# Reading the interface between a minibinder and SicP

A tyrosine sits among the leucines and methionines on the β-strands of SicP, a chaperone from Shewanella. This surface is the target for a 73-residue minibinder.

Target sequence: MNVHDQLLAQLGQALGLPLVFDANGQCLLMLDQKLMISIRYGDAQWTFYCMLAQKPQLTENHYWQTCLQLNLKLAEQGKGCICYEPQSDALLYLTFIPMPASSPLLSEFLGDLVDTYQALQSHVETEMTGTTSSINTINLSAGGQ

Starting binder: NNSLRFFSQQMADGVYEVTFIYTDDDGDKSTKKFIIKLDEKEIDDDDATDEELYILKLIIYFLRILQRLSKNN

In silico complex, binder last:
Amino acid sequence: MNVHDQLLAQLGQALGLPLVFDANGQCLLMLDQKLMISIRYGDAQWTFYCMLAQKPQLTENHYWQTCLQLNLKLAEQGKGCICYEPQSDALLYLTFIPMPASSPLLSEFLGDLVDTYQALQSHVETEMTGTTSSINTINLSAGGQ
Amino acid sequence: NNSLRFFSQQMADGVYEVTFIYTDDDGDKSTKKFIIKLDEKEIDDDDATDEELYILKLIIYFLRILQRLSKNN
């Protein structure tokens, strides 16, 4: 059993989920009803792929400007980025943790990721309704709430 | 207030078992298991609720994205 499998099992124990990497080095889970997360390990890092939106209404420049403004804040904080995948017409949140990492560091990272993902998800949901601008404030610097 | 989590396990190339875990207001847990196949266009499961079918379709959609991204690396 390699170090990635051991670390994922420890994370799974903390979450109460039997997490296992598949043959492609990926593990898919959902937390808190809405947080779909895929974890992929590699030699230098674990990458986290988070589903933000499918089929966003991207005909308005407002949506792209908001995504780029959020990406500026994410980049300043080292918290990853919002990405658009055009073949599936999907918005994703991507971030990573460098390896090696301890189990406590990985758990803290996931907590921060969940908070950021929830904030981004709420902001994207507001923009897709088109009637009210974003949440009054997105707190991208706050750790685990 | 009820909560839902899931995790997936690969059964074969393109075939996943998804385990839904429900926790009710009293903290009691129950599970439902579904088999999804990425090469199929529709989910036909008589035991799935409308909400479960929606989530399973999102899972397939997400897994197809992830598979495509993996091939491009």

That tyrosine is target Y49. The binder's helix lies across it and the nearby M36 and M51, while the binder's first strand pairs with the target backbone at L28 and M30. All structures here are computer models, and every effect on binding is predicted from them, not measured.

Substitutions always refer to the binder. Each mutant is built on and compared with the working design, meaning the best so far, which is initially the starting binder.

## The paired strand and the helix face

The first mutant is S8W+L66K. On the strand, S8 hydrogen-bonds to the backbone of target L28; on the helix, L66 rests against target S38 and Y49. In this binder, the pair sharply reduces predicted binding. The mutant cannot be placed reliably on the target, so there are no new contacts to read. Bulk on the strand or a partly buried charge on the helix could be responsible.

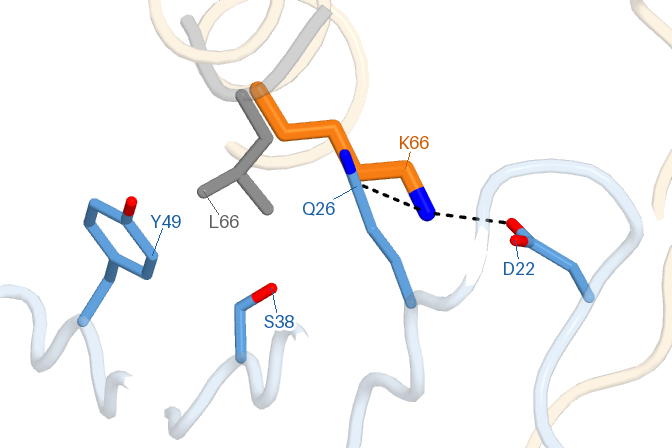
L66K is shown with the old side chain in gray, the new one in orange, and target D22, Q26, S38 and Y49 in blue. The close-ups each come from a single predicted structure, whose polar contacts are dashed; the text counts only contacts that most of the models share.

S8F+Y16N changes the same serine along with Y16, a second-strand residue that hydrogen-bonds to target D22. Carrying both, the modelled complex appears less stable than the working design. F8 keeps the backbone pairing and leans on target L28, but N16 makes no lasting contact, and binder Q10 loses its bond to target A23. Asparagine may be too short to reach that loop.

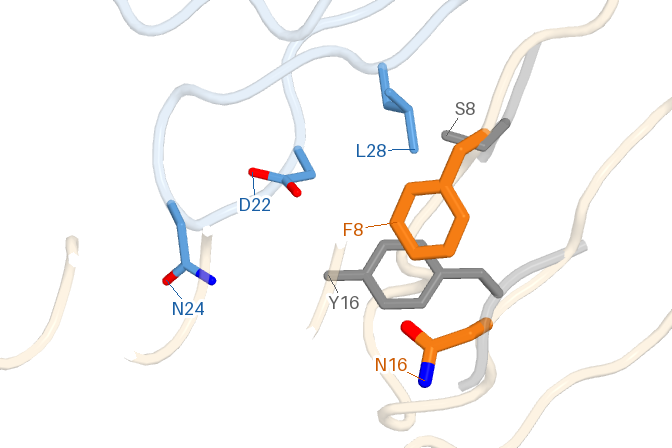
S8F+Y16N is shown with target D22, N24 and L28.

Y61F+L69I alters the helix. Y61 touches target M51, Q54, S88 and A90 and hydrogen-bonds to the backbone of S88 and D89, while L69 touches target Y49. With these in place, the target is predicted to be engaged about as well as before, and the working design stays. F61 loses the hydrogen bonds but keeps the ring contacts, and I69 still reaches Y49, suggesting that the hydroxyl at 61 is dispensable.

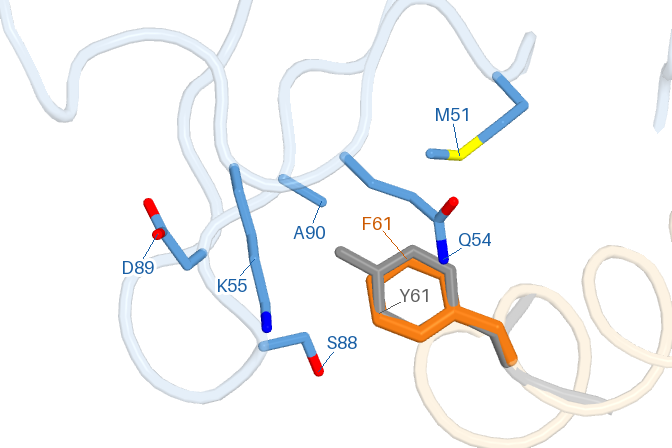
Y61F is shown with target M51, Q54, S88, D89 and A90.

L58R+L69Y replaces the helix leucines that meet target M36 and Q54 (L58) and Y49 (L69). What this does to computed binding is weaken it greatly. R58 keeps its neighbours and adds a hydrogen bond to Q54, while Y69 trades Y49 for target E85 and a backbone hydrogen bond with R40. The new bonds may not repay the cost of putting a charge beside a methionine or fitting in a larger ring.

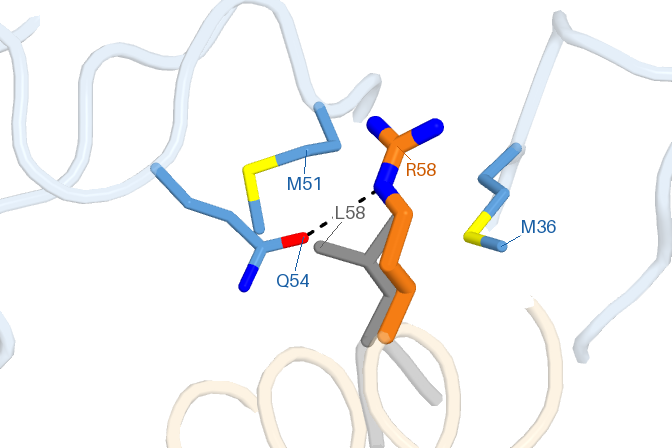
L58R is shown with target M36, M51 and Q54.

R5Y+R68T exchanges two arginines. On the strand, R5 bonds to the backbone of target L15 and touches L31; on the helix, R68 forms a salt bridge with target E85 and hydrogen bonds with Q87 and S88. The predicted effect on binding is negative. Y5 finds target L17, L31 and D32, but T68 merely rests against Q87. Threonine has neither arginine's reach nor its charge, so the lost polar network is a likely cause.

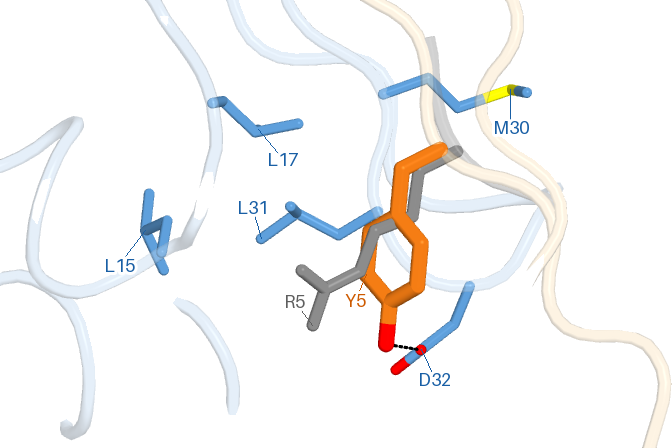
R5Y is shown with target L15, L17, L31 and D32.

## The hydrophobic centre and its edges

F6Y+I59Y involves both strand and helix. F6 contacts target L28, L29, M30 and M36, and I59 also touches M36. In this binder, the two tyrosines reduce predicted binding severely. Y6 holds only M30, with its backbone pairing intact, and Y59 moves to L28. There is probably little room for added bulk and hydroxyls in this greasy patch.

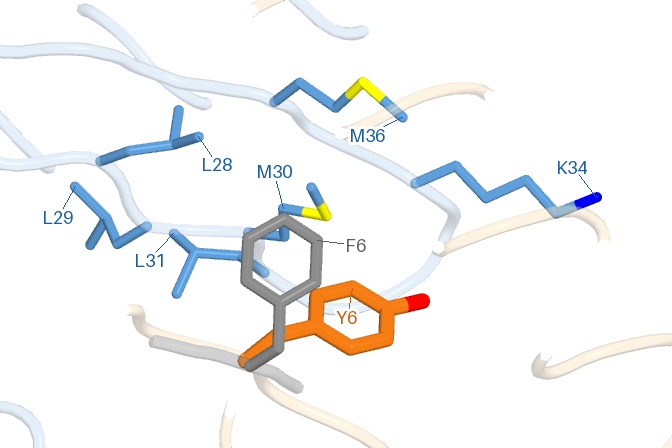
F6Y is shown with target L28, L29, M30 and M36.

S8W+I65L changes the serine paired with target L28 and the helix isoleucine lying against target E85 and S88. The modelled complex appears less stable than the working design. W8 touches target D22, C27 and L28 but loses the backbone pairing, while L65 meets S88 and L92. The indole may pry the strands apart, though the leucine could share the blame.

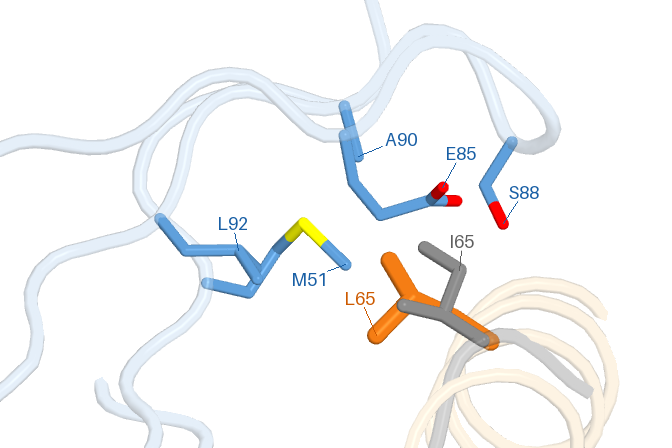
I65L is shown with target M51, E85, S88, A90 and L92.

In N2I+F6E+F62Y, the old residues are a loop asparagine bonded to target Q33, the strand phenylalanine beside target M30, and helix F62, which nests among target L28, M36, I37, S38, Y49, C50, M51 and L92. With all three substitutions in place, predicted engagement is far worse. I2 lets go, E6 keeps only M30, and Y62 bonds to the backbone of S38 and Y49 while losing much of its packing. Polar groups seem poorly suited to these nonpolar surroundings.

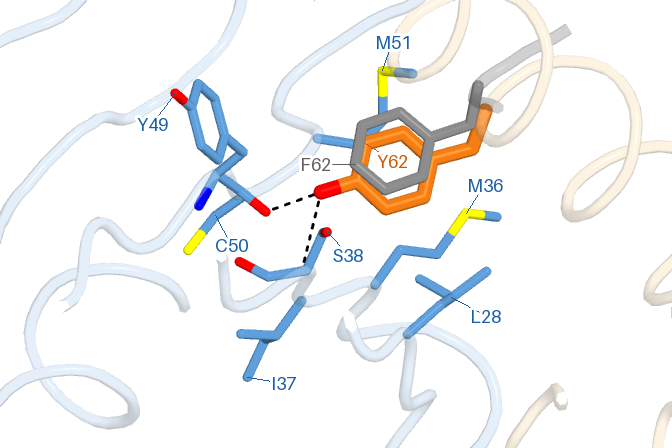
F62Y is shown with target L28, M36, S38, Y49 and M51.

L4I+Y54A+F62W varies the same pocket residue, plus strand L4, which touches target M30 and pairs with Q33, and helix Y54, which only grazes target Q54. The combination is predicted to weaken binding greatly. I4 preserves the leucine's contacts and A54 makes no stable ones, while W62 loses target L28, I37 and S38. Tryptophan may fit the pocket badly, although removing the ring at 54 could also affect the binder's own fold.

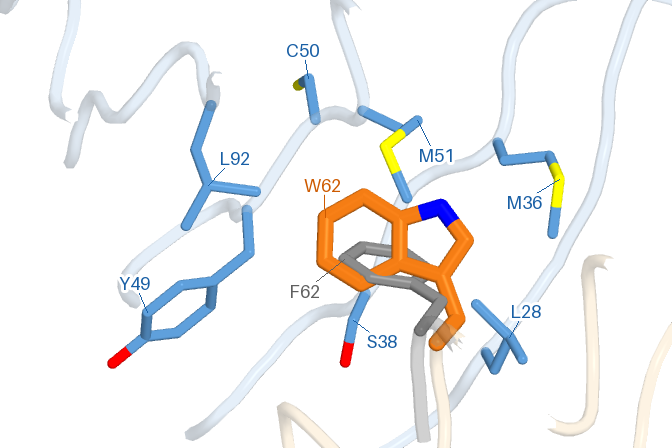
F62W is shown with target L28, M36, Y49, M51 and L92.

N2K+L4W+R68S changes the two residues bonded to target Q33 and the arginine that bridges to target E85. The computed effect on binding is strongly negative. W4 keeps M30 and adds contact with Q33, but K2 only brushes Q33 and S68 hardly reaches target Q87. As with threonine, a short side chain at 68 gives up the polar network, which plausibly contributes to the loss.

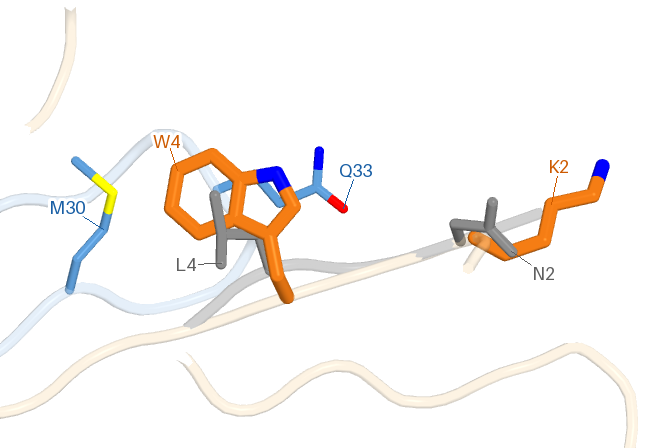
N2K+L4W is shown with target M30 and Q33.

F6H+F62Y keeps rings at both central positions, over target M30 and in the pocket beside target Y49. In this binder, the pair greatly reduces predicted binding. H6 retains only M30, Y62 again exchanges packing for hydrogen bonds to the backbone, and binder Y16 loses its bond to target D22. An aromatic ring apparently is not enough when it brings polarity, though the two substitutions cannot be separated here.

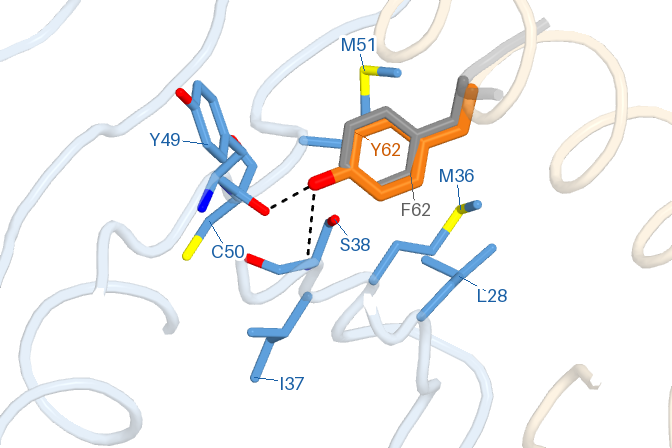
F62Y is shown with target M36, I37, S38, Y49 and C50.

## The helix's C-terminal end

Y61F+I65V+S70W changes the tyrosine against target M51 and Q54, the isoleucine against target E85 and S88, and a serine that just skims target R40. Carrying these, the modelled complex appears more stable, and this mutant becomes the working design.

W70 lies against target Q26, R40 and Y49 and hydrogen-bonds to Y49. V65 keeps the isoleucine's partners and adds target A90, and F61 keeps its ring contacts. An indole offers both a broad face and a hydrogen-bond donor, which suits this partly polar edge. Since Y61F was earlier part of a neutral pair, W70 is a tempting explanation, but no mutant isolates it.

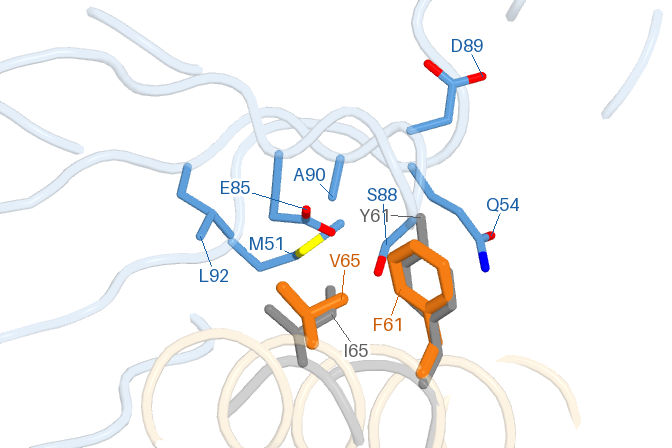
Y61F+I65V is shown with target M51, Q54, E85, S88 and A90.

## The first strand and its neighbours

R5I+F6L+Q9M is made on this new background. R5 meets target L15 and L31, F6 covers target L28 to M30 and M36, and Q9 scarcely reaches target P18. With these in place, the target is predicted to be engaged worse than by the working design. I5 touches L17 and L31 without the bond to L15, L6 loses L28 and M36, and M9 finds no steady partner. Binder R68 also loses its salt bridge, so the cost may be spread over several places.

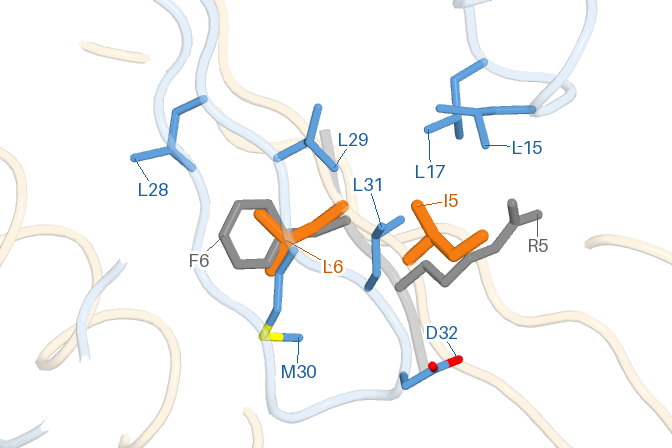
R5I+F6L is shown with target L15, L17, L28, M30 and L31.

F6L+I59A combines the same leucine with a smaller helix residue; both old side chains touch target L28 and M36 in the working design. What this does to predicted binding is strengthen it, and both substitutions are carried forward. L6 now contacts target L28, L29 and M30 with the backbone pairing intact, A59 still touches M36, and binder R5 gains target L17. Trimming both residues may let strand and helix settle more comfortably on the target. The previous mutant also contains F6L, so leucine alone cannot take the credit.

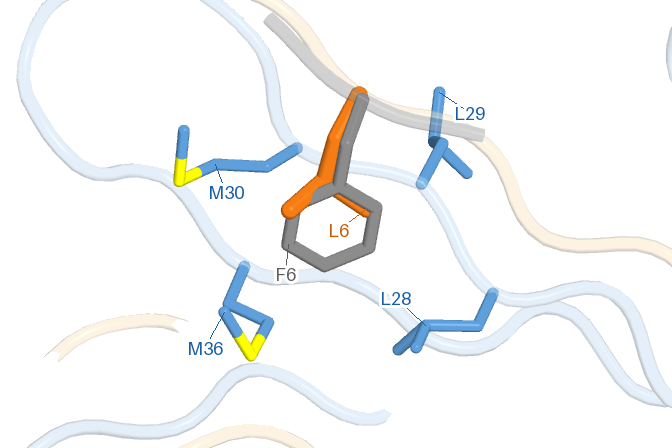
F6L is shown with target L28, L29, M30 and M36.

S8A+Q9N+E17L changes the serine paired with target L28 and two strand residues with no lasting target contact. In this binder, the trio leaves predicted binding essentially unaltered and is not kept. A8 pairs with and touches L28 as serine does, N9 grazes target P18 and V20, and binder L17 stays out of the interface. Position 8 seems to work mainly through its backbone.

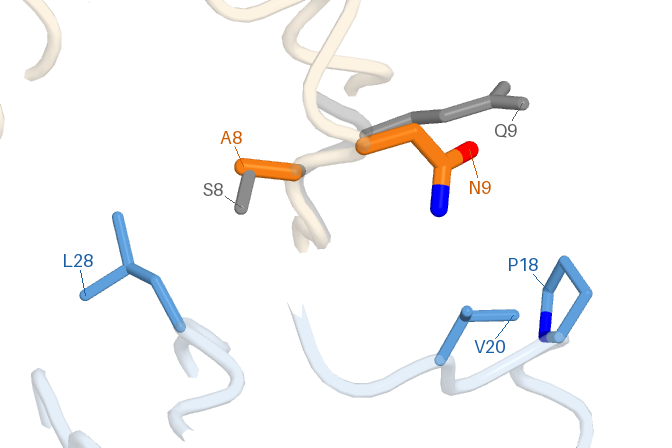
S8A+Q9N is shown with target P18, V20 and L28.

R5Y+V65S+L66E replaces the arginine beside target L15, L17 and L31, the valine on target E85, S88 and A90, and the leucine on target Y49. The modelled complex appears far less stable than the working design. Y5 again bonds to target D32, S65 makes only faint contact, and E66 sits against target Q26, S38 and Y49. Lost packing at 65 and a partly buried charge at 66 are both plausible costs.

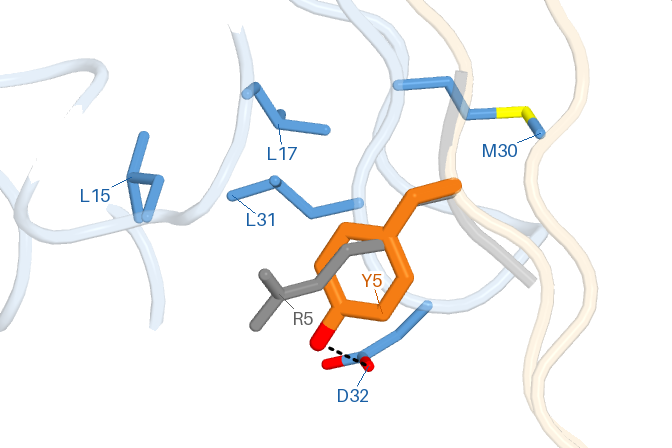
R5Y is shown with target L15, L17, M30, L31 and D32.

L6I+Y16F+L66A alters the leucine over target L28 to M30, the tyrosine bonded to target D22, and the leucine on target Y49. With these in place, computed engagement is far worse. I6 keeps M30 and reaches M36 but loses L28 and L29, F16 lacks the hydroxyl that bonded to D22, and A66 no longer reaches Y49. Losses in separate parts of the interface probably add up.

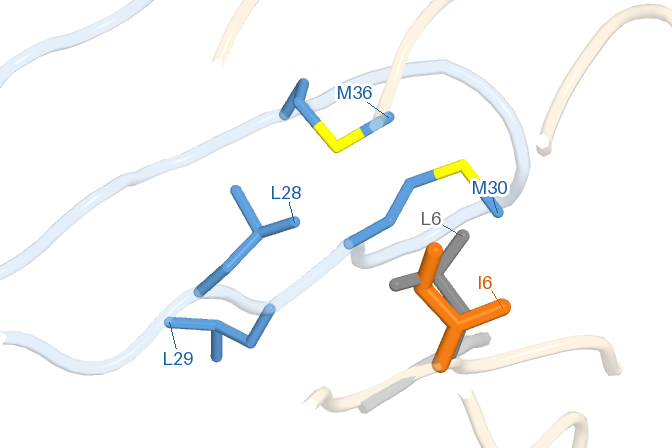
L6I is shown with target L28, L29, M30 and M36.

R5D+F7V+S8A runs along the strand, where R5 meets target L15, L17 and L31, F7 rests on target P18, and S8 pairs with target L28. The predicted effect on binding is about neutral, so the working design stays. D5 touches L17 and bonds to the backbone of target D32, V7 touches L17 and P18, and A8 keeps the pairing. Tolerance of a charge reversal suggests that position 5 does not depend on being positive.

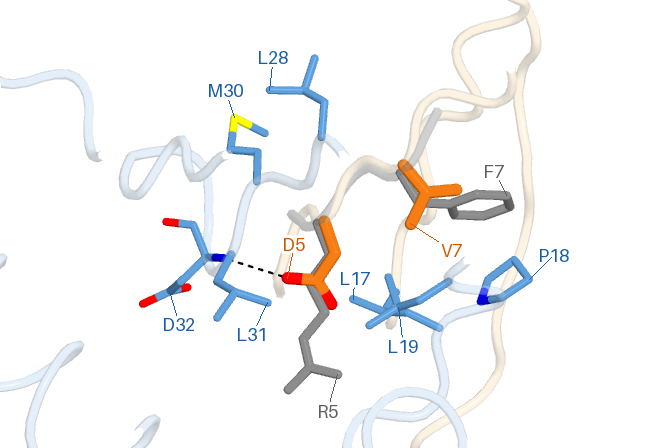
R5D+F7V is shown with target L17, P18, L31 and D32.

## The whole interface

The best design overall is F6L+I59A+Y61F+I65V+S70W. It is predicted to bind better than the starting binder, and its interface is modelled with confidence.

Final binder: NNSLRLFSQQMADGVYEVTFIYTDDDGDKSTKKFIIKLDEKEIDDDDATDEELYILKLAIFFLRVLQRLWKNN

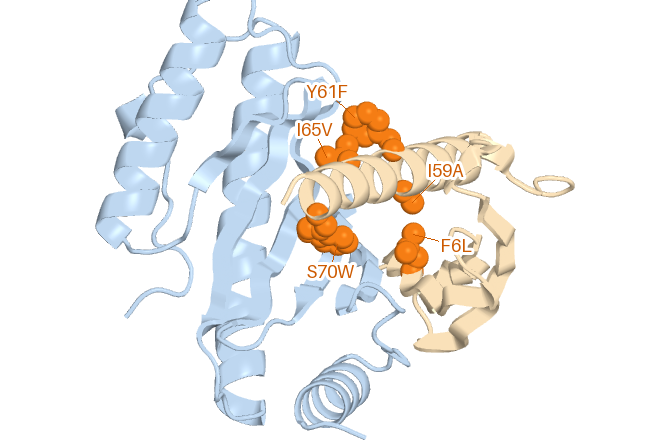
The final complex is shown with the target in pale blue, the binder in pale orange, and side chains that differ from the start as orange spheres.

The predictions favor a binder strand paired with target L28 and M30, next to a helix that covers the target's nonpolar strand surface. Because every mutant combines substitutions, the preferences at single positions are inferences.

At the centre, they favor phenylalanine at binder position 62, leucine at 6 together with alanine at 59, leucines at 58 and 66, a ring at 61 and a compact nonpolar residue at 65. Around the edge, they favor side chains long enough to reach polar partners: Y16 to target D22, R68 to target E85, and W70 to target Y49. Positions 5, 7 and 9 appear more forgiving.

The changes to avoid are those that accompany weaker predicted binding: polar side chains at 6, tyrosine or tryptophan at 62, large rings at 8, charges at 58 or 66, and short replacements for R68. On this surface, a new hydrogen bond does not seem to make up for lost hydrophobic fit.